# Changing a minibinder against a DUF1850 protein

The target is a DUF1850 domain-containing protein from Bacillota, possibly a single domain of it.

Target sequence: MIIAAAVVVLPRSGYYLTLRNRDTGEVYARYKMGEGDRFSVTFIHSVNKYPLTDTYEIENKTIYVEETTYCSFGAGVQTELNPGETLSKVYIDRPDYQGWAMVIGNIHQDRTNVGYIVGTVSDHVLNVNGEDVSLRDLCGKNAPVRFNYEFWLV

Starting binder sequence: NNLEVTVDEDGNITDYKYEEDGVTITSLKASTRRIKDLDSGDEYYLYFVDLTDKDGNIIPFHFILKIKR

In silico complex, binder last:
Amino acid sequence: MIIAAAVVVLPRSGYYLTLRNRDTGEVYARYKMGEGDRFSVTFIHSVNKYPLTDTYEIENKTIYVEETTYCSFGAGVQTELNPGETLSKVYIDRPDYQGWAMVIGNIHQDRTNVGYIVGTVSDHVLNVNGEDVSLRDLCGKNAPVRFNYEFWLV
Amino acid sequence: NNLEVTVDEDGNITDYKYEEDGVTITSLKASTRRIKDLDSGDEYYLYFVDLTDKDGNIIPFHFILKIKR
């Protein structure tokens, strides 16, 4: 007697970063991601008027915000940090900004159900798996987008 | 920007107003960093503000206020 109960592995089953409409639950996209993988959301915030990037990491199947990048303080800053945080700088070479940026790192705060309203100031640009994705194109202007990290049987 | 905040002279957030149809905000959590621009000598408060709605969704905001010398 052969136990040929092969594990039926659906080709794409596993954990995904999912973008949903916060209100309807509609899935806009899924991105296969694993432990330690990062994604980021870049937008222009009305207060500082330069690009701001929130960088997230998957840790213990949870989304954490780990870094925030501020383009408005390119030359040099001195910053009081929370315990365990780091301060660094990075050179940004993008169509909307070329210059130095302040990076506050090691933030490490839970961001389960983190969301944005697309197009409230400017486009929100997701970087995931090395690709830039316009959230206005993907989800539509004023879409209330929510991020989750979840298992899918696909 | 759907969020307005009121801050006191010490940089503490004392009130806020968030406007989005069908959204009820149940809490605001803020953390603050003090920034000094080394070129100009100007100082700022940087706020990381998280709004939480009744469904547990987190909406992050960032604000910068210049500290009057």

All structures and outcomes here come from prediction, and no affinity has been measured.

## The strands facing target Glu80 and Arg111

Binder Arg34 pairs backbones with target Glu80, and binder Leu38 lies against target Gly76, Val77 and Gln78. What does R34E+L38M do?

Result: Computed binding goes down. Both backbone pairings survive, but Met38 and binder Ile35 lose target Val77. Glu34 also brings negative charge near target Glu80, though neither change is isolated.

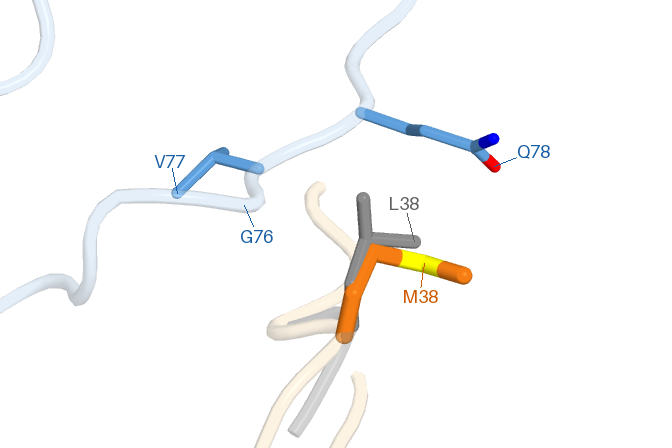
L38M beside Gly76, Val77 and Gln78, with the old side chain gray, the new one orange and target residues blue. The close-ups each come from a single predicted structure, whose polar contacts are dashed; the text counts only contacts that most of the models share.

Binder Ile58 rests on target Arg111 and pairs backbones with Asn113 and Gly115. How does I58M fare?

Result: This mutant is a better predicted binder and becomes the parent sequence. Met58 keeps the same contacts, while binder Arg33 gains target Glu80 and binder Phe48 gains target Thr68. Flexible methionine may let the interface settle differently.

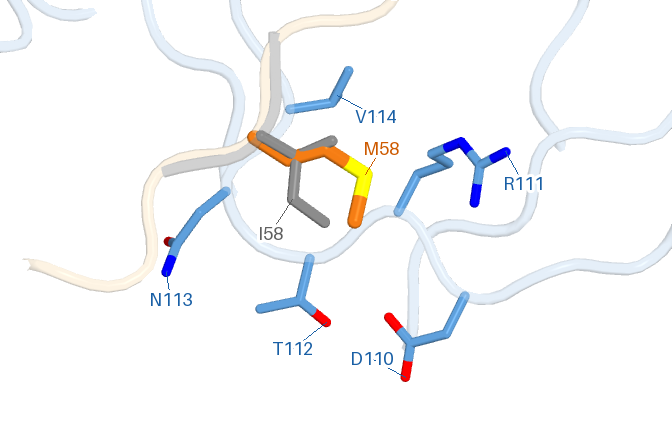
I58M with target residues Asp110 through Val114.

Binder Arg34 now packs against target Glu80 besides pairing with its backbone. What follows from R34Y?

Result: Computed binding is about level, so the parent sequence stays. Tyr34 retains both contacts, suggesting that positive charge is dispensable here.

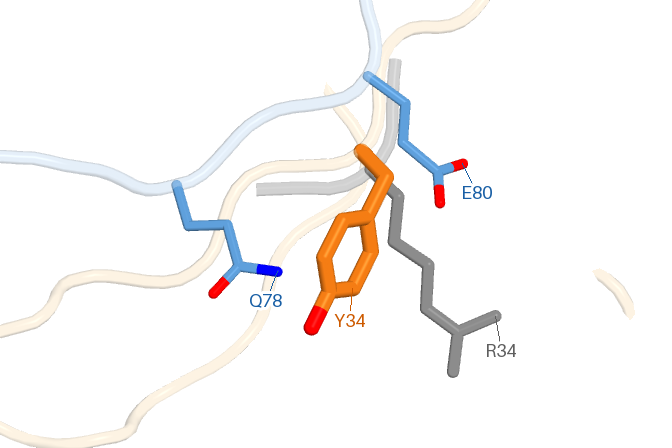
R34Y near target Gln78 and Glu80.

Binder Glu20 forms a salt bridge with target Arg22, while binder Asn57 contacts target Arg22 and Arg146. What about E20T+N57S?

Result: The mutant underperforms in silico. Thr20 meets target Ile117 instead, and Ser57 only grazes the arginines. Binder Asp53 picks up a salt bridge to Arg22, apparently without making up for the losses.

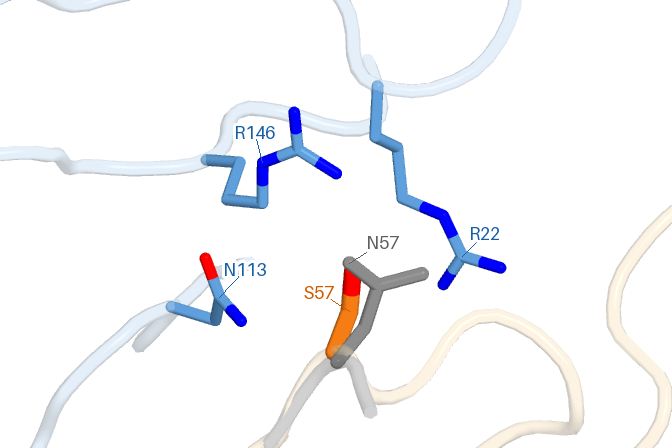
N57S with target Arg22, Asn113 and Arg146.

Binder Asp39 and Tyr47 only brush target Ala75 and Tyr70, respectively. How does D39N+Y47F compare?

Result: Predicted binding hardly moves, and neither change is kept. Asn39 skims target Gly76 and Phe47 has no lasting contact, consistent with peripheral roles.

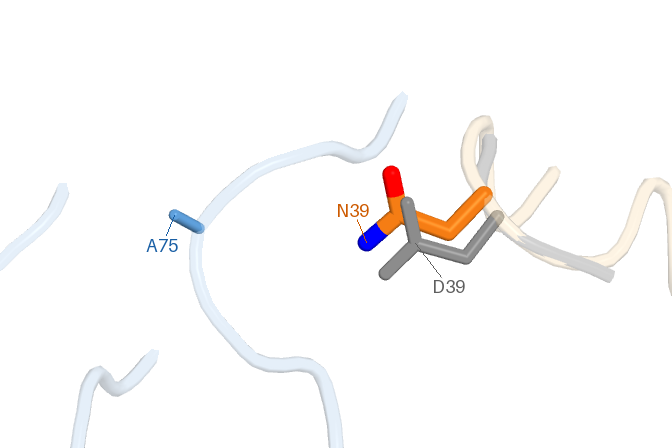
D39N beside target Ala75.

## The face around target Tyr70 and Glu85

Binder Leu46 sits on target Tyr70, and binder Arg34 bonds to target Thr79 and Glu80. What does R34Q+L46Y do?

Result: Computed binding drops sharply. Tyr46 additionally reaches target Met102 and Ile104, but binder Phe48 and His62 lose contacts with Tyr70, and Gln34 loses the Glu80 pairing. The larger ring may crowd its neighbors, although either change could be responsible.

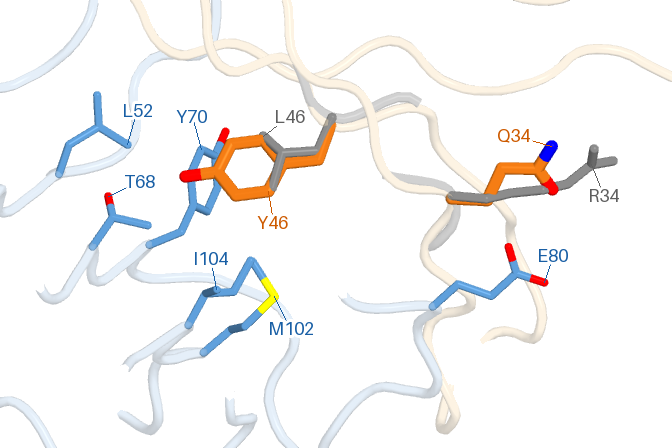
L46Y and R34Q among target Leu52, Thr68, Tyr70, Glu80, Met102 and Ile104.

Binder Arg33 touches target Glu80 and forms a salt bridge with Glu85, while binder Met58 rests on target Arg111. What happens with R33W+M58I?

Result: The mutant outperforms the parent sequence in silico and replaces it. Since Ile58 restores the starting residue, the gain points to Trp33. Its ring covers target Thr68, Ile104 and Ile107 and hydrogen-bonds to Glu85, plausibly suiting a nonpolar patch with an acidic rim.

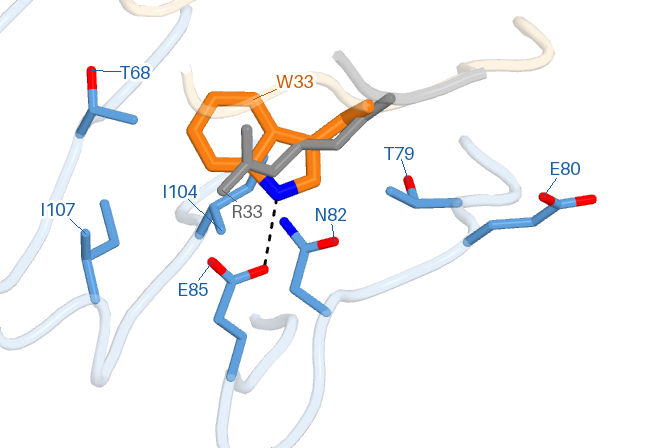
R33W with target Thr68, Glu80, Glu85, Ile104 and Ile107.

Binder Asp37 grazes target Phe73, Gly76 and Val77, and binder Leu38 packs on the latter two. What is the effect of D37S+L38D?

Result: The prediction is much the same, and the parent sequence stands. Ser37 remains marginal, while Asp38 loses target Val77 but keeps its backbone bond to Gly76. That bond may matter more than the side chain.

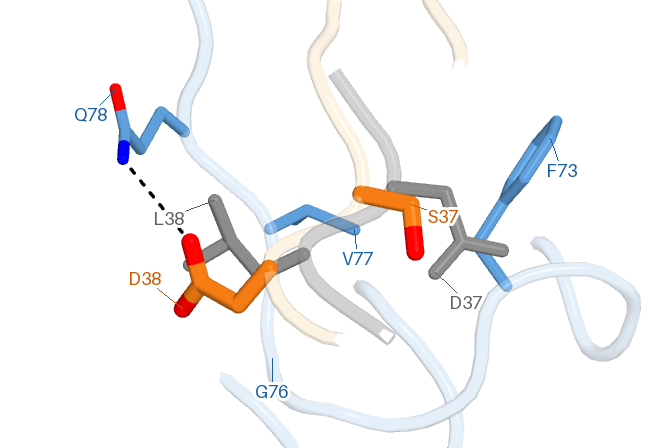
L38D and D37S beside target Phe73, Gly76, Val77 and Gln78.

Binder Glu20 pairs with target Arg22, and binder Ser31 hydrogen-bonds to target Gln109. How does E20N+S31R fare?

Result: It is a much poorer predicted binder. Arg31 gains a salt bridge to target Glu85 and lies against Asn82, Ile107 and Gln109, while Asn20 gives up the Arg22 bridge. The two effects cannot be separated from this mutant alone.

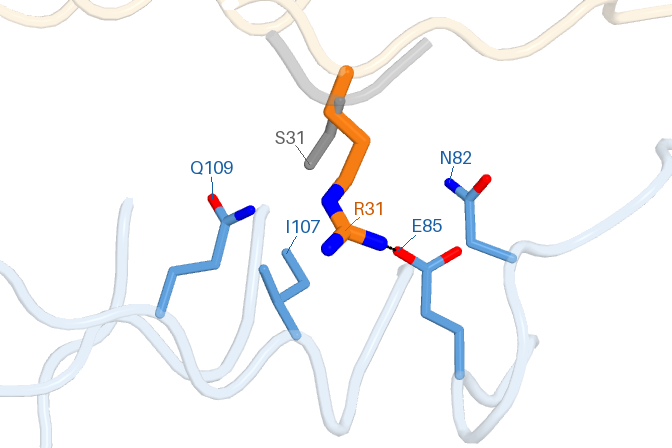
S31R with target Asn82, Glu85, Ile107 and Gln109.

Binder Tyr44 packs against target Phe73, and binder Glu20 again pairs with target Arg22. What about E20S+Y44D?

Result: Computed binding falls steeply. The binder shifts position, Ser20 has no stable partner, and Asp44 hydrogen-bonds to target Tyr70. Binder Ile35 also leaves Phe73, so lost nonpolar cover may compound the missing salt bridge.

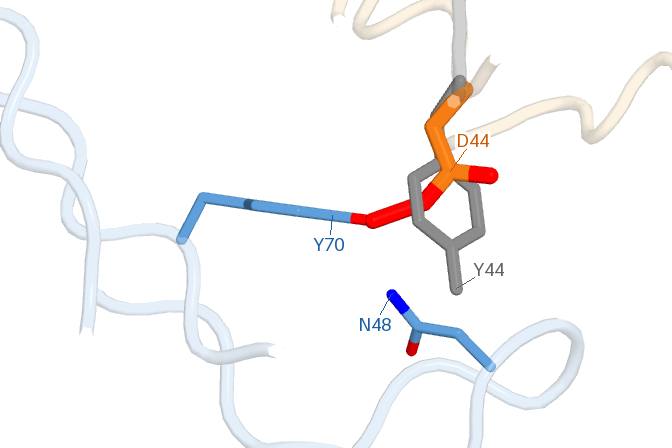
Y44D near target Asn48 and Tyr70, with the old binder laid onto the new pose.

Binder Ser31 hydrogen-bonds to target Gln109. What does S31R do alone?

Result: This change is expected to hurt greatly. Arg31 again bridges to target Glu85 and contacts Ile107 and Gln109, but binder Trp33 loses target Thr68, and binder Phe48 loses target Asp54 and Ile107. With these neighbors, the long side chain may disturb existing packing.

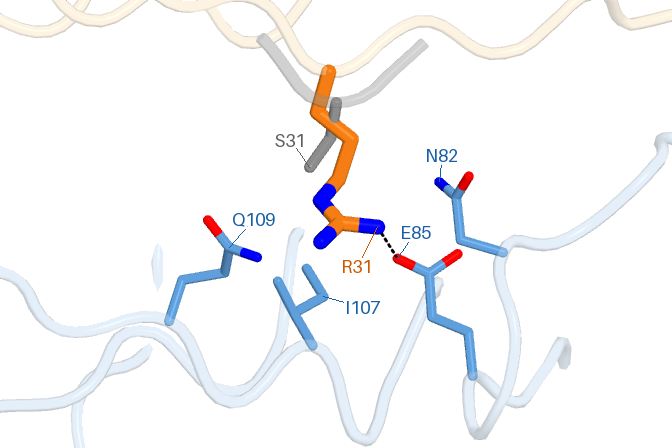
S31R beside target Asn82, Glu85, Ile107 and Gln109.

## The rim and the strand edges

Binder Glu20 supplies the negative charge opposite target Arg22. How does E20N alone compare?

Result: The mutant scores below the parent sequence in the prediction. Neutral, shorter Asn20 only brushes target Ile117. The lost salt bridge is the likely cost, and it is common to every replacement tried here.

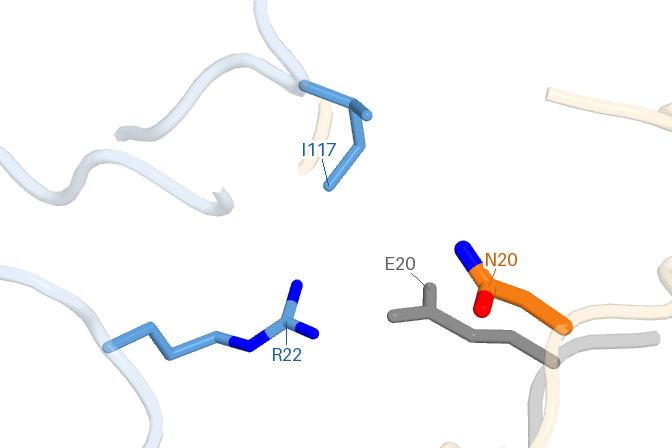
E20N with target Arg22 and Ile117.

Binder Phe61 has no sustained contact with the target. What follows from F61H?

Result: Computed binding goes down. His61 makes no steady contact either, yet binder Trp33, Leu46 and Phe48 each lose one. An indirect effect on the binder's own packing is possible, but the contacts do not establish it.

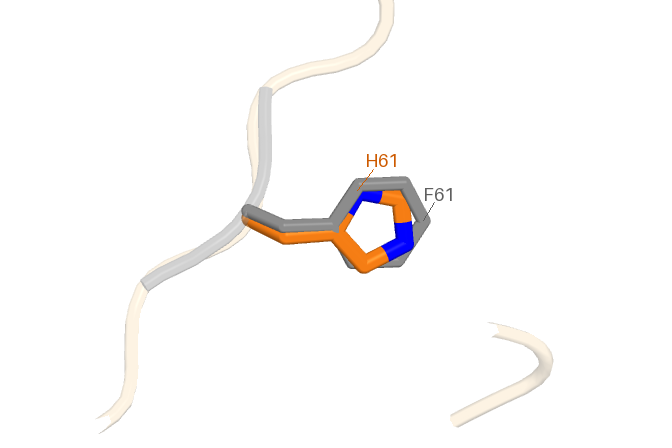
F61H, with no target residue close enough to be drawn.

Binder Lys29 has no regular target partner, and binder Asp37 skims target Phe73, Gly76 and Val77. What does K29E+D37E do?

Result: Predicted binding is essentially unchanged, so the parent sequence remains. Glu29 stays unengaged, and the longer Glu37 reaches target Phe73 with no evident benefit.

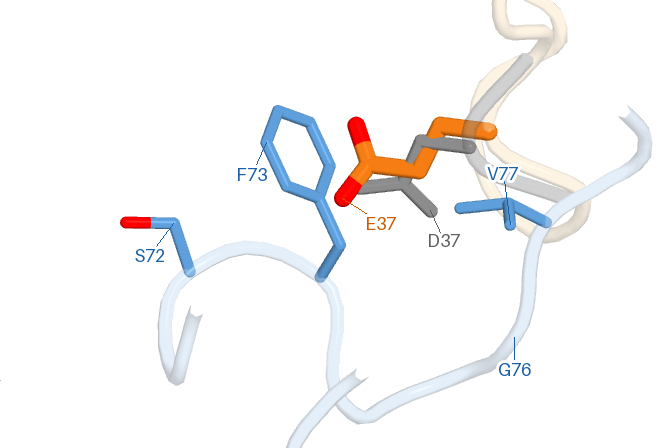
D37E near target Ser72, Phe73, Gly76 and Val77.

Binder Ile35 nestles among target Phe73, Val77, Thr79 and Met102, while binder Pro60 rests on target Val114 and Tyr116. How does I35Y+P60W fare?

Result: The mutant underperforms badly in silico. Tyr35 trades target Phe73 and Thr79 for Tyr70, and Trp60 adds target Asp54, Arg111 and a Gly115 backbone bond. Binder Trp33 loses contacts, suggesting that one or both bulky rings upset the fit.

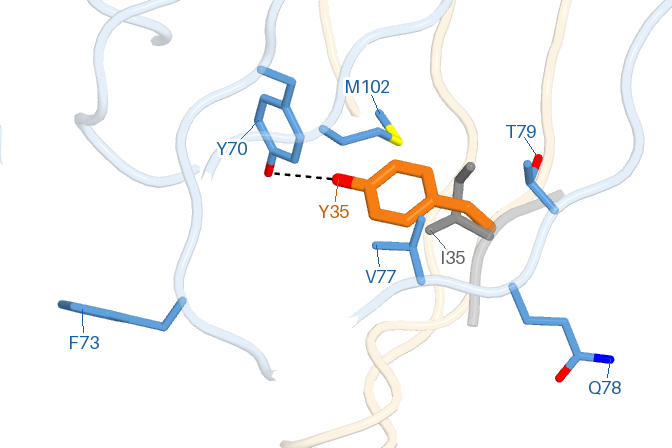
I35Y among target Tyr70, Phe73, Val77, Thr79 and Met102.

Binder Lys36 pairs backbones with target Gln78. What happens with K36I?

Result: Computed binding goes down a long way. Ile36 preserves the pairing and adds packing on Gln78, while binder Ile64 replaces Leu46 against target Phe73. These small differences do not explain so large a loss.

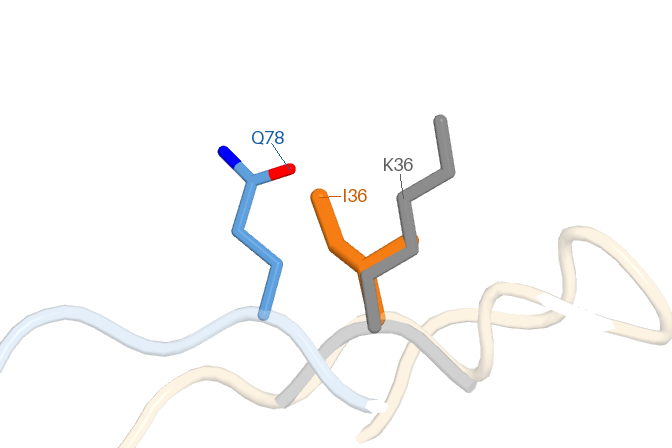
K36I beside target Gln78.

## Around target Thr68 and the binder's tail

Binder Trp33 spans target Thr68, Glu85, Ile104 and Ile107. Binder His62 touches target Leu52 and hydrogen-bonds to His45, Asp54 and Tyr70. What about W33F+H62N?

Result: This is a far poorer predicted binder, with no reliable placement on the target. Phenylalanine lacks tryptophan's hydrogen-bond donor and asparagine lacks histidine's ring, so either change might weaken an anchor.

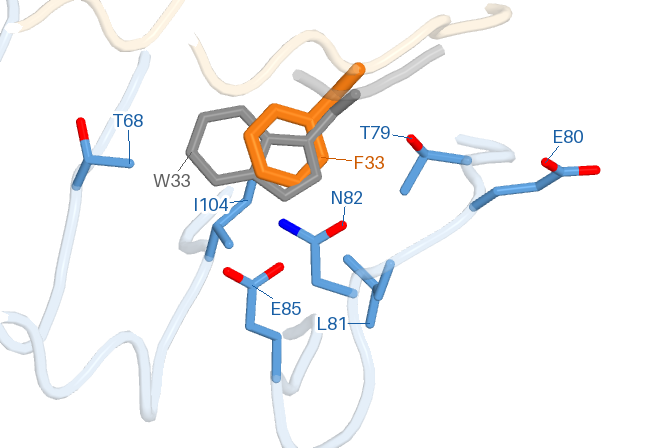
W33F with target Thr68, Glu80, Glu85 and Ile104.

Binder Lys68, near the chain's end, has no persistent target contact. What is the effect of K68E?

Result: The mutant scores about level in the prediction and is not kept. Glu68 is equally unengaged, which probably makes the charge reversal harmless.

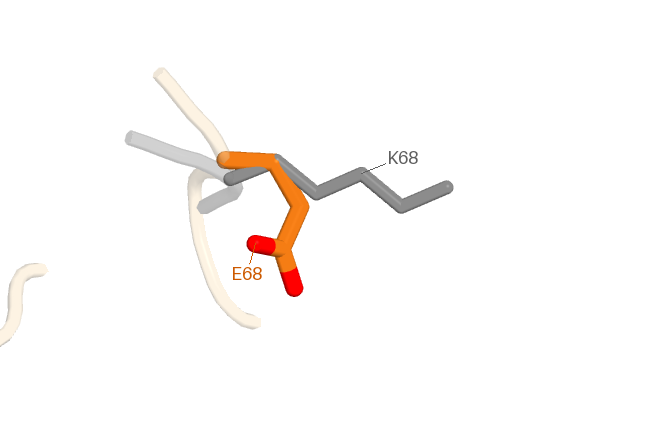
K68E, with no target residue near enough to show.

Binder Ser31 bonds to target Gln109, and binder Phe48 packs against target Asp54, Val65, Thr68 and Ile107. How does S31R+F48Q fare?

Result: Computed binding goes up, and both changes are kept. Gln48 hydrogen-bonds to target Thr68, Tyr70 and Arg111, while Arg31 bridges to target Glu85. Because S31R alone is expected to hurt greatly, F48Q makes the difference in that background, probably by satisfying polar groups that phenylalanine cannot. F48Q is not tested alone, so Arg31's contribution remains uncertain.

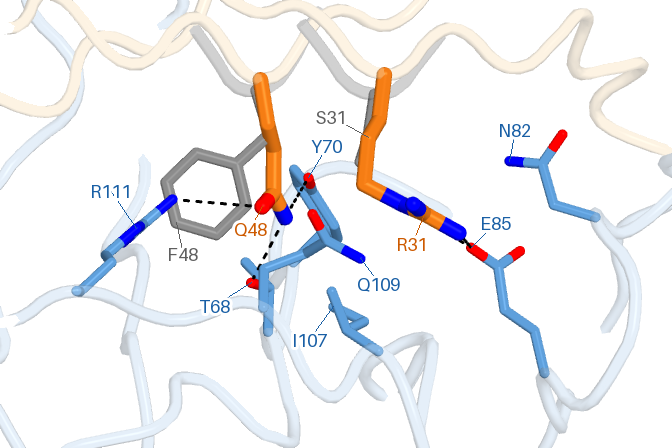
F48Q and S31R with target Thr68, Tyr70, Glu85, Ile107, Gln109 and Arg111.

## What the target wants

The best design carries S31R+R33W+F48Q and is a far better predicted binder than the start, with a confidently modelled interface.

Final binder sequence: NNLEVTVDEDGNITDYKYEEDGVTITSLKARTWRIKDLDSGDEYYLYQVDLTDKDGNIIPFHFILKIKR

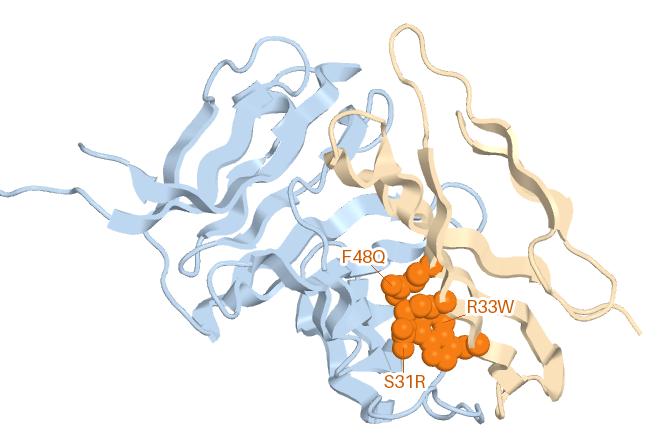
The whole final complex, with the target pale blue, the binder pale orange and side chains that differ from the start as orange spheres.

The predictions favor tryptophan at binder position 33, against target Ile104 and Glu85, and an acid at position 20, opposite target Arg22. They favor Arg31 only alongside polar Gln48, which bonds to target Thr68, Tyr70 and Arg111.

Binder Lys36, Leu38 and Ile58 hold the strand edges through backbone bonds, with methionine also suiting position 58. On evidence from paired changes, the predictions support keeping compact nonpolar Ile35, Leu46 and Pro60, aromatic Tyr44 against target Phe73, and His62 bonded to target His45 and Asp54. Binder positions 29, 37, 39, 47 and 68 appear tolerant.

The predictions argue against neutralizing binder Glu20, introducing Arg31 while Phe48 remains, and making K36I or F61H. Large rings at binder positions 35, 46 and 60 also warrant caution, since their new contacts come with poorer computed binding in the mutants tried.